# Fitting a minibinder to a DUF1828 protein

A tyrosine on one of the target's strands offers a binder both an aromatic ring to lean against and a hydroxyl for hydrogen bonding. It shares its site with phenylalanines, valines, a methionine and a histidine. The target is a DUF1828 domain-containing protein from Lactobacillaceae, possibly just one domain of it, and the binder is a mostly helical protein of 82 residues.

Target sequence: MTKQVAATIINMDTTGTSFLVQQQKNQYRFYHLTVLTGQSPLASVLSELRNGVGVDVDQLRLYDSVTAEVDGEKIALFVFNHLQVDDEVRQSFANSGLNFVSASQLHGLFTSVKVDTTPAFEKLSK

Starting binder: SNMTFTDYLLLRIWIKALKEEKDDDKIRRLARNWFEGQPREYLEDAKSYLQDLLEENPGDEDDVRVVNLIIEVIDEMIEEQN

Predicted complex (target, then binder):
Amino acid sequence: MTKQVAATIINMDTTGTSFLVQQQKNQYRFYHLTVLTGQSPLASVLSELRNGVGVDVDQLRLYDSVTAEVDGEKIALFVFNHLQVDDEVRQSFANSGLNFVSASQLHGLFTSVKVDTTPAFEKLSK
Amino acid sequence: SNMTFTDYLLLRIWIKALKEEKDDDKIRRLARNWFEGQPREYLEDAKSYLQDLLEENPGDEDDVRVVNLIIEVIDEMIEEQN
Repeated sequence: MTKQVAATIINMDTTGTSFLVQQQKNQYRFYHLTVLTGQSPLASVLSELRNGVGVDVDQLRLYDSVTAEVDGEKIALFVFNHLQVDDEVRQSFANSGLNFVSASQLHGLFTSVKVDTTPAFEKLSK
Repeated sequence: SNMTFTDYLLLRIWIKALKEEKDDDKIRRLARNWFEGQPREYLEDAKSYLQDLLEENPGDEDDVRVVNLIIEVIDEMIEEQN
């Protein structure tokens, strides 16, 4: 069982909007992890954030979930918000190879992700 | 210079997040930050997508408010490049 799931956290503050991403050489991608046997994709994400990264997942709110195609595979992408991102949190993510990168820096540096680009508000999770 | 599939995904996520913000001036500042440094072609792609979003699937009043504010900022930024 090698089912994958991806996650990101959107952070908006006075300096702008940033997303939690994984650095790969000269590109970025969403955080990918393996869905553990007997767990839902969401449960696997929360478990990794709590136990692997060491962040307070009780702050997180699941803001959205979408299906994305990464390397020809359809996976769930969970989008969280409401994390207080201070230096300690940044360091915890950095220890796991993850950083909050501003949206302006992400444009054009993301690895290929295919999604349904049909203009539709109601296709996003409520 | 054009928007990629990932750019459209990030844009959709961002719009939904902006609906929680009640301060229109803050939305305008965040939108300027979002598009800072992008060429006219990128801005035009974003505007076209946002207009299609409003016309084909307008959403609720907050969707329309946020999207119109973003389009206003894009138009201002395009004009500044002239």

Each mutant is built on, and compared with, the current lead, which begins as the starting binder. All structures and binding effects here come from computation rather than experiment.

## 1. I13W/E20N/Y42L

Problem: Binder Ile13 rests against target Phe19 and Val79, Glu20 grazes the target around Tyr63, and Tyr42 meets target His107. What does I13W/E20N/Y42L do?

Solution: Predicted affinity is about the same, so the current lead stays. Trp13 reaches target Phe30, Tyr63, Asp64 and Val79, Leu42 still meets His107, and Asn20 makes no lasting contact. Losses elsewhere, including binder Lys16's salt bridge to Asp64, may cancel the gains.

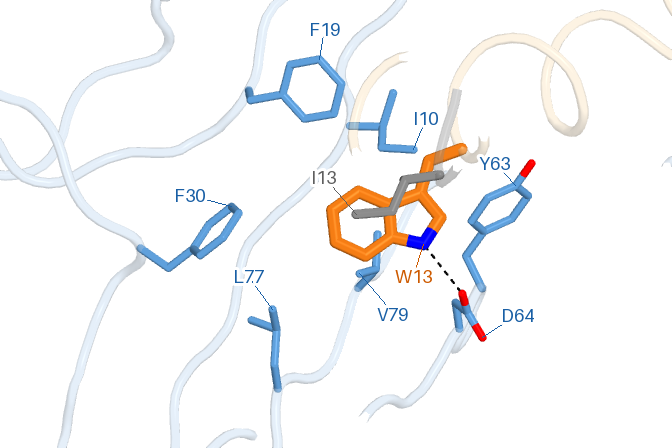
The I13W edit, with the old side chain gray, the new one orange, and target residues including Phe30, Tyr63 and Asp64 blue. Dashes in these pictures mark polar contacts in a single prediction; the text goes by what most predictions agree on, which may be fewer bonds.

## 2. L10M

Problem: Leu10, on the binder's first helix, nestles among target Phe19, Phe30 and Leu106. How does L10M fare?

Solution: This mutant is less likely to bind, by the model. Met10 keeps Phe19 but trades the other partners for target Phe110. Branched leucine probably fits this hydrophobic patch better than flexible methionine.

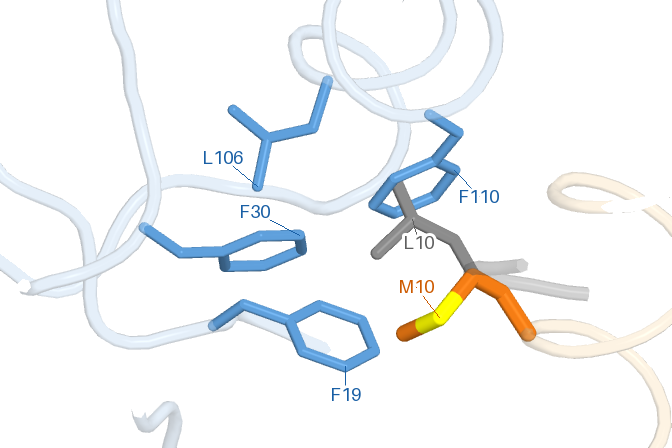
L10M beside target Phe19, Phe30, Leu106 and Phe110.

## 3. I13Y

Problem: I13Y puts a phenol ring where binder Ile13 touches target Phe19 and Val79. What follows?

Solution: Predicted affinity is far lower, and the model cannot place the binder reliably. Size alone is an unlikely cause, since tryptophan is tolerated in mutant 1, albeit with other edits. Tyrosine's shape or hydroxyl may suit the spot poorly.

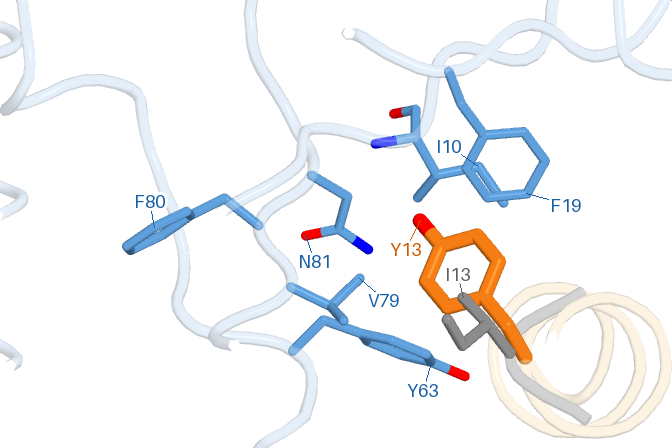
I13Y laid onto the earlier pose, near target Phe19, Tyr63 and Val79.

## 4. L30H/W34Q/D63I

Problem: Binder Leu30 lies against target Gly16, Trp34 covers target Thr17, Phe19 and Ala103, and Asp63 brushes target Phe121. What comes of L30H/W34Q/D63I?

Solution: By the model, binding is much less likely, and no dependable arrangement emerges. Making two hydrophobic residues of the second helix polar is a plausible cause, though the edits are not tested separately.

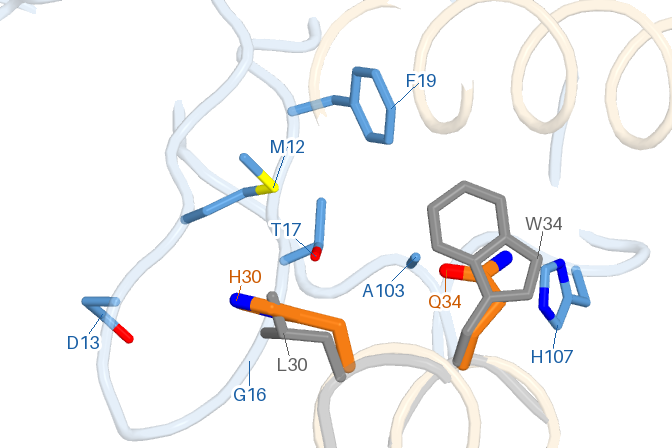
L30H and W34Q laid onto the earlier pose, near target Gly16, Thr17, Phe19 and Ala103.

## 5. Q38A

Problem: Gln38, in a binder loop, leans on target His107. What happens when Q38A trims it to a methyl group?

Solution: Predicted affinity is higher, and this mutant becomes the current lead. Ala38 only skims His107, while binder Thr6 gains target Phe30. The contacts offer no clear explanation, though glutamine may have cost more to hold in place than it contributed.

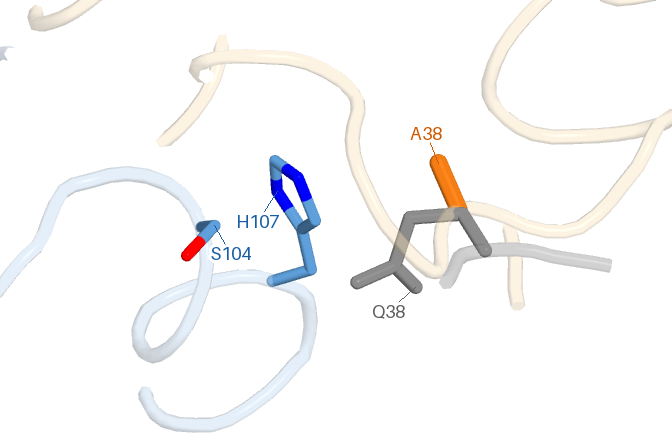
Q38A beside target Ser104 and His107.

## 6. K19E

Problem: Binder Lys19 has no persistent contact with the target. Does reversing its charge with K19E matter?

Solution: The mutant is far less likely to bind, by the model. Glu19 has no regular partner either, yet the binder shifts. Direct contacts do not explain this; longer-range repulsion from acidic target residues is one possibility.

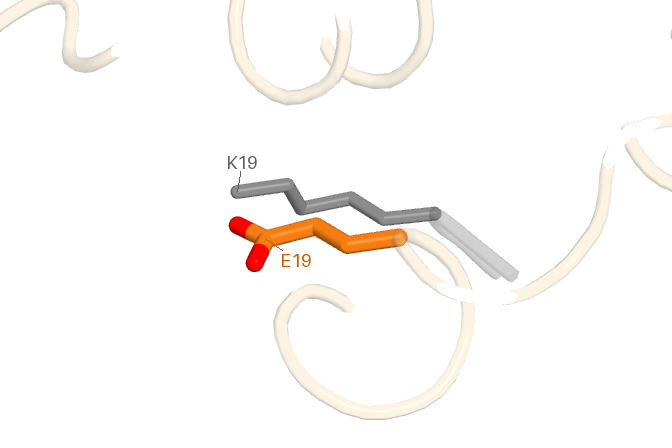
K19E, with no target residue close enough to draw.

## 7. N33I/Y42F/Y49D

Problem: Binder Asn33 hydrogen-bonds to the backbone of target Thr15, Tyr42 touches and hydrogen-bonds to target His107, and Tyr49 now lacks a steady partner. How does N33I/Y42F/Y49D compare?

Solution: Predicted affinity is much lower, and the binder's placement becomes uncertain. Ile33 and Phe42 cannot form those side-chain hydrogen bonds, and Asp49 may weaken its helix, but no single edit can be blamed.

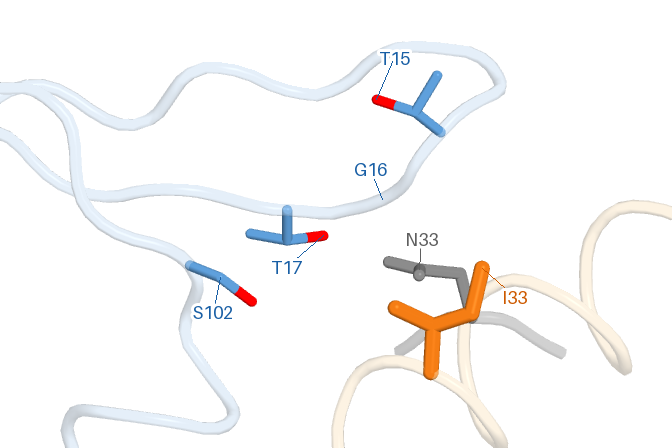
N33I near target Thr15, Gly16 and Thr17.

## 8. F5S/T6M/W14F

Problem: In the current lead, Phe5 has no lasting contact, Thr6 touches target Phe30 and Phe110, and Trp14 hydrogen-bonds to target Thr17. What is the effect of F5S/T6M/W14F?

Solution: The model rates binding as less likely. In a shifted pose, Ser5 hydrogen-bonds to the backbone of target Val115, Met6 spreads across the hydrophobic patch, and Phe14 meets target Met12. Losing tryptophan's hydrogen bond or accommodating the longer methionine could outweigh these contacts.

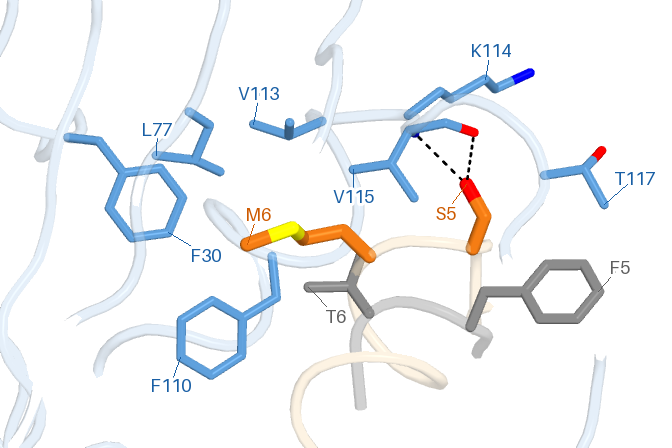
T6M and F5S with target residues including Phe30, Phe110 and Val115.

## 9. R12Y

Problem: Binder Arg12 holds no target residue consistently. What does an aromatic ring do here, in R12Y?

Solution: Predicted affinity is lower. Tyr12 merely grazes target Asp64 and Val66, and binder Thr6 loses target Phe30. A positive charge may be more useful near the acidic Asp64.

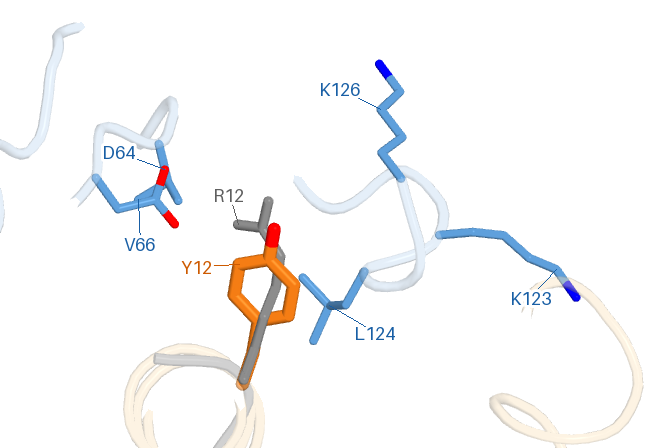
R12Y with target residues including Asp64 and Val66.

## 10. D7I

Problem: Binder Asp7 lightly brushes target Leu106, His107 and Gly108. How does the hydrophobic edit D7I perform?

Solution: Binding becomes less likely, by the model. Ile7 finds no stable partner, and the binder moves, separating its Thr6 and Leu9 from target Phe30. Isoleucine branches close to the backbone, which may be awkward in this helix.

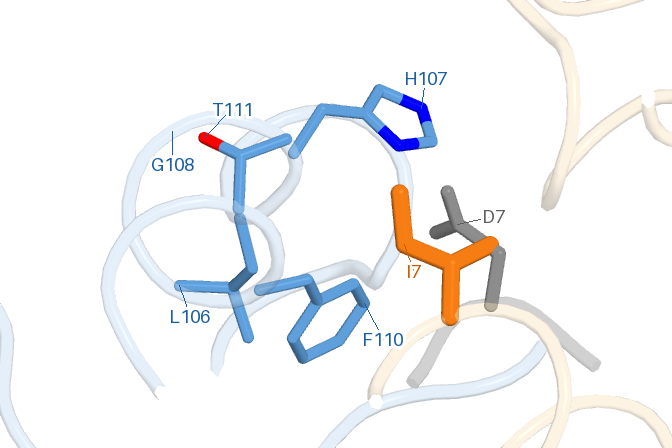
D7I near target Leu106, His107 and Phe110.

## 11. L9V

Problem: Binder Leu9 contacts target Phe30, Val66 and Leu77. What difference does one carbon fewer make in L9V?

Solution: Predicted affinity is far lower. The pose changes, and Val9 retains only Val66. Valine probably lacks the reach to span this patch, and it also favors helices less than leucine does.

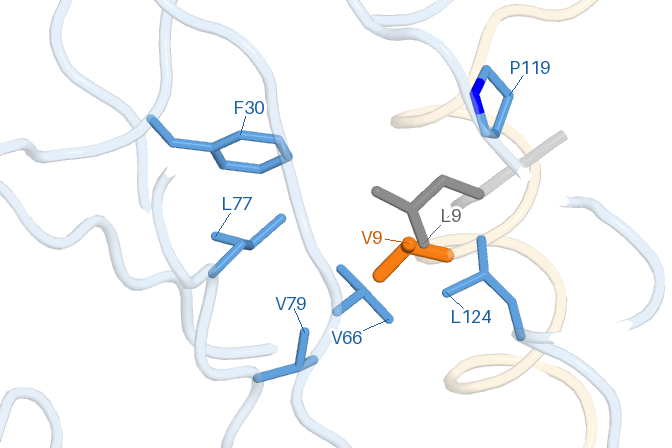
L9V with target residues including Phe30, Val66 and Leu77.

## 12. F5S

Problem: Binder Phe5 has no regular target partner. What does F5S do alone?

Solution: The mutant is more likely to bind, by the model, and F5S joins Q38A in the current lead. Ser5 hydrogen-bonds to the backbone of target Val113, and binder Thr6 to that of target Thr111. A small hydroxyl seems to suit this exposed backbone, which suggests that mutant 8 suffers from T6M, W14F or their combination.

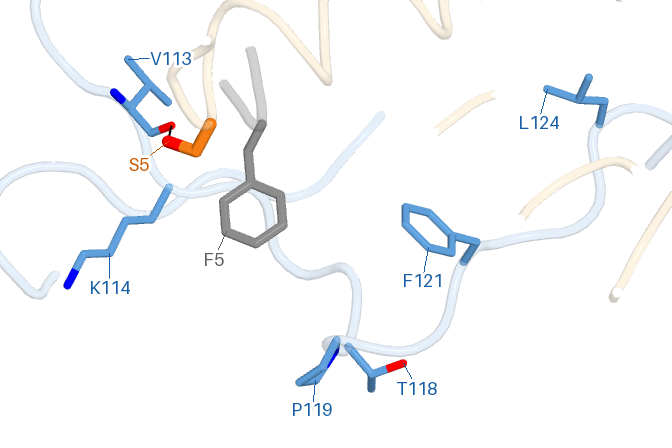
F5S with target residues including Val113 and Lys114.

## 13. D7L/N33L/N57F

Problem: Binder Asp7 skims the target around His107, Asn33 bonds to target Thr15's backbone and touches Gly16, and Asn57 grazes target Phe121. What results from D7L/N33L/N57F?

Solution: Predicted affinity is far higher, and all three edits enter the current lead. Leu7 lies against target Phe110, with a hydrogen bond between their backbones. Leu33 keeps Gly16, and Phe57 just reaches target Leu124. As the binder shifts, its Met3 settles along target Lys114, Val115 and Asp116. Leucine may fit the helix at position 7 where isoleucine does not, but the credit belongs to the set.

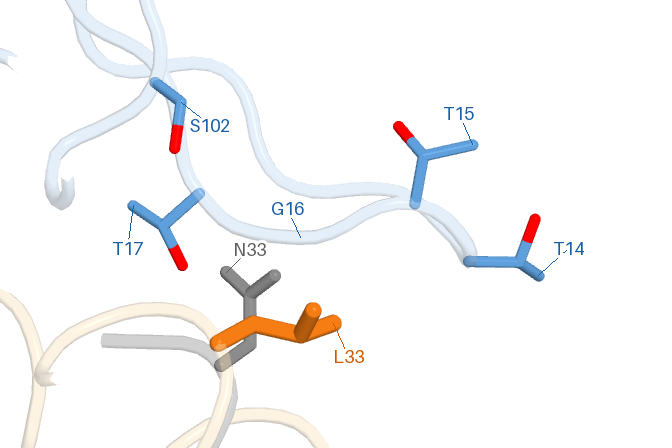
N33L near target Thr15, Gly16 and Thr17.

## 14. L10Q/L30T/E36T

Problem: Binder Leu10 now sits against target Phe19 and Phe110, Leu30 covers target Gly16, and Glu36 brushes target Ser104 and His107. Where does L10Q/L30T/E36T rank?

Solution: It is much less likely to bind, by the model, which finds no convincing complex. Swapping two interface leucines for polar residues probably removes hydrophobic packing, although each edit's share is unknown.

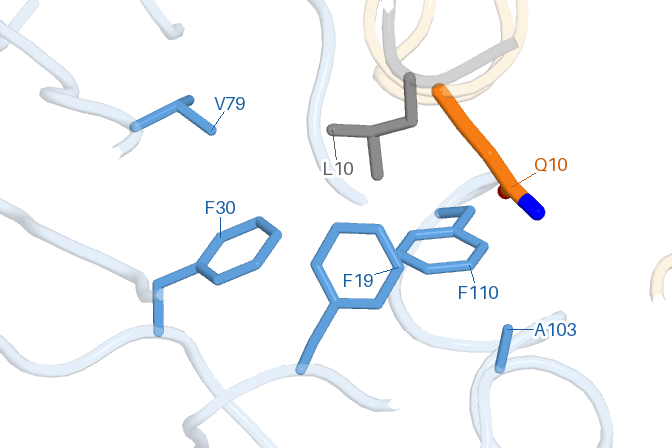
L10Q near target Phe19, Phe30 and Phe110.

## 15. Y42F

Problem: Binder Tyr42 rests on target His107 and Thr111. What happens when Y42F removes its hydroxyl?

Solution: Predicted affinity is lower. Phe42 keeps both partners, while binder Trp34 loses target Phe19. The effect may be indirect and depend on context, since mutant 1 also lacks this hydroxyl and shows no net change.

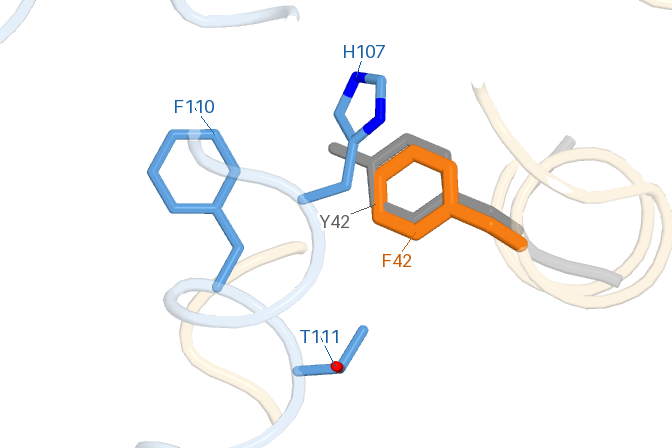
Y42F beside target His107, Phe110 and Thr111.

## 16. T4W

Problem: Thr4, on the binder's short strand, pairs backbone to backbone with target Val115 and touches target Thr117. How does T4W fare?

Solution: By the model, binding is far less likely. Trp4 makes no sustained contact, and as the pose moves, binder Met3 loses its hold on the target strand. The bulky ring may disrupt a pairing that threonine, a good strand former, supports.

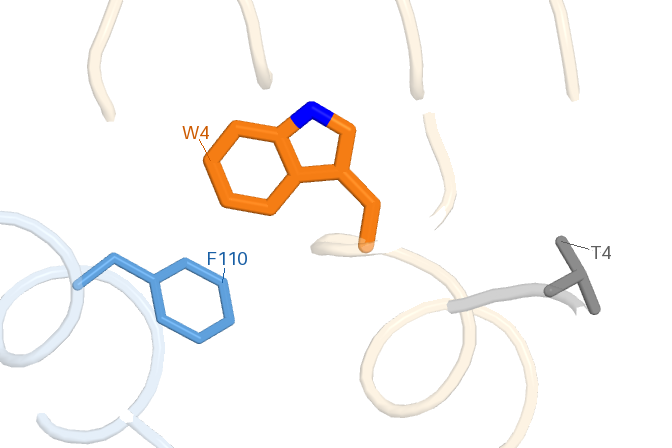
T4W near target Phe110, with the old binder laid onto the new pose.

## 17. I13L

Problem: Binder Ile13 now contacts target Tyr63 and Val79. What changes when I13L moves its branch point?

Solution: Predicted affinity is essentially unchanged, and the current lead stays. Leu13 keeps both partners, adds target Asp64, and hydrogen-bonds through its backbone to Tyr63. The two isomers seem to fill this space comparably.

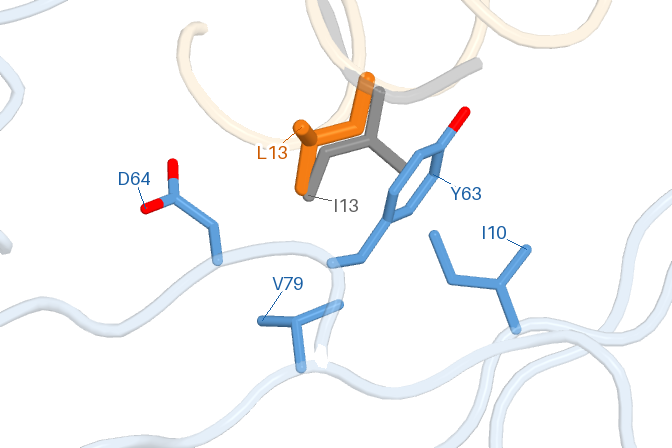
I13L beside target Ile10, Tyr63, Asp64 and Val79.

## What this target wants

The best design overall is mutant 13, which carries F5S/D7L/N33L/Q38A/N57F. Its interface is modelled with confidence, and its predicted affinity is far higher than the starting binder's.

Final binder: SNMTSTLYLLLRIWIKALKEEKDDDKIRRLARLWFEGAPREYLEDAKSYLQDLLEEFPGDEDDVRVVNLIIEVIDEMIEEQN

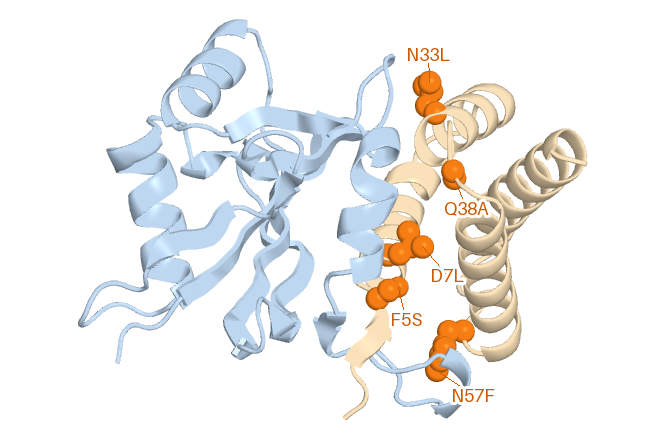
The final complex, with the target pale blue, the binder pale orange, and side chains that differ from the start as orange spheres.

The predictions favor a hydrophobic face on the binder's first helix: Leu7 and Leu10 against target Phe110, Leu10 also against target Phe19, Leu9 against target Val66, and isoleucine or leucine at position 13 against target Tyr63 and Val79. Binder Trp14 adds a hydrogen bond to target Thr17. On the second helix, Leu30 and Leu33 cover target Gly16, while Trp34 spans target Thr17, Phe19, Ala103 and Phe110.

Around this core, the model prefers a short binder strand with Met3 and Thr4 alongside target Val115, followed by a small serine at position 5. It also favors alanine at binder position 38, tyrosine at 42, and keeping Arg12 and Lys19.

The predictions argue against methionine at binder position 10, valine at 9, isoleucine at 7, tyrosine at 13, tryptophan at 4, and combinations that make the hydrophobic face polar. They also disfavor glutamate at 19, even though that position makes no steady contact with the target.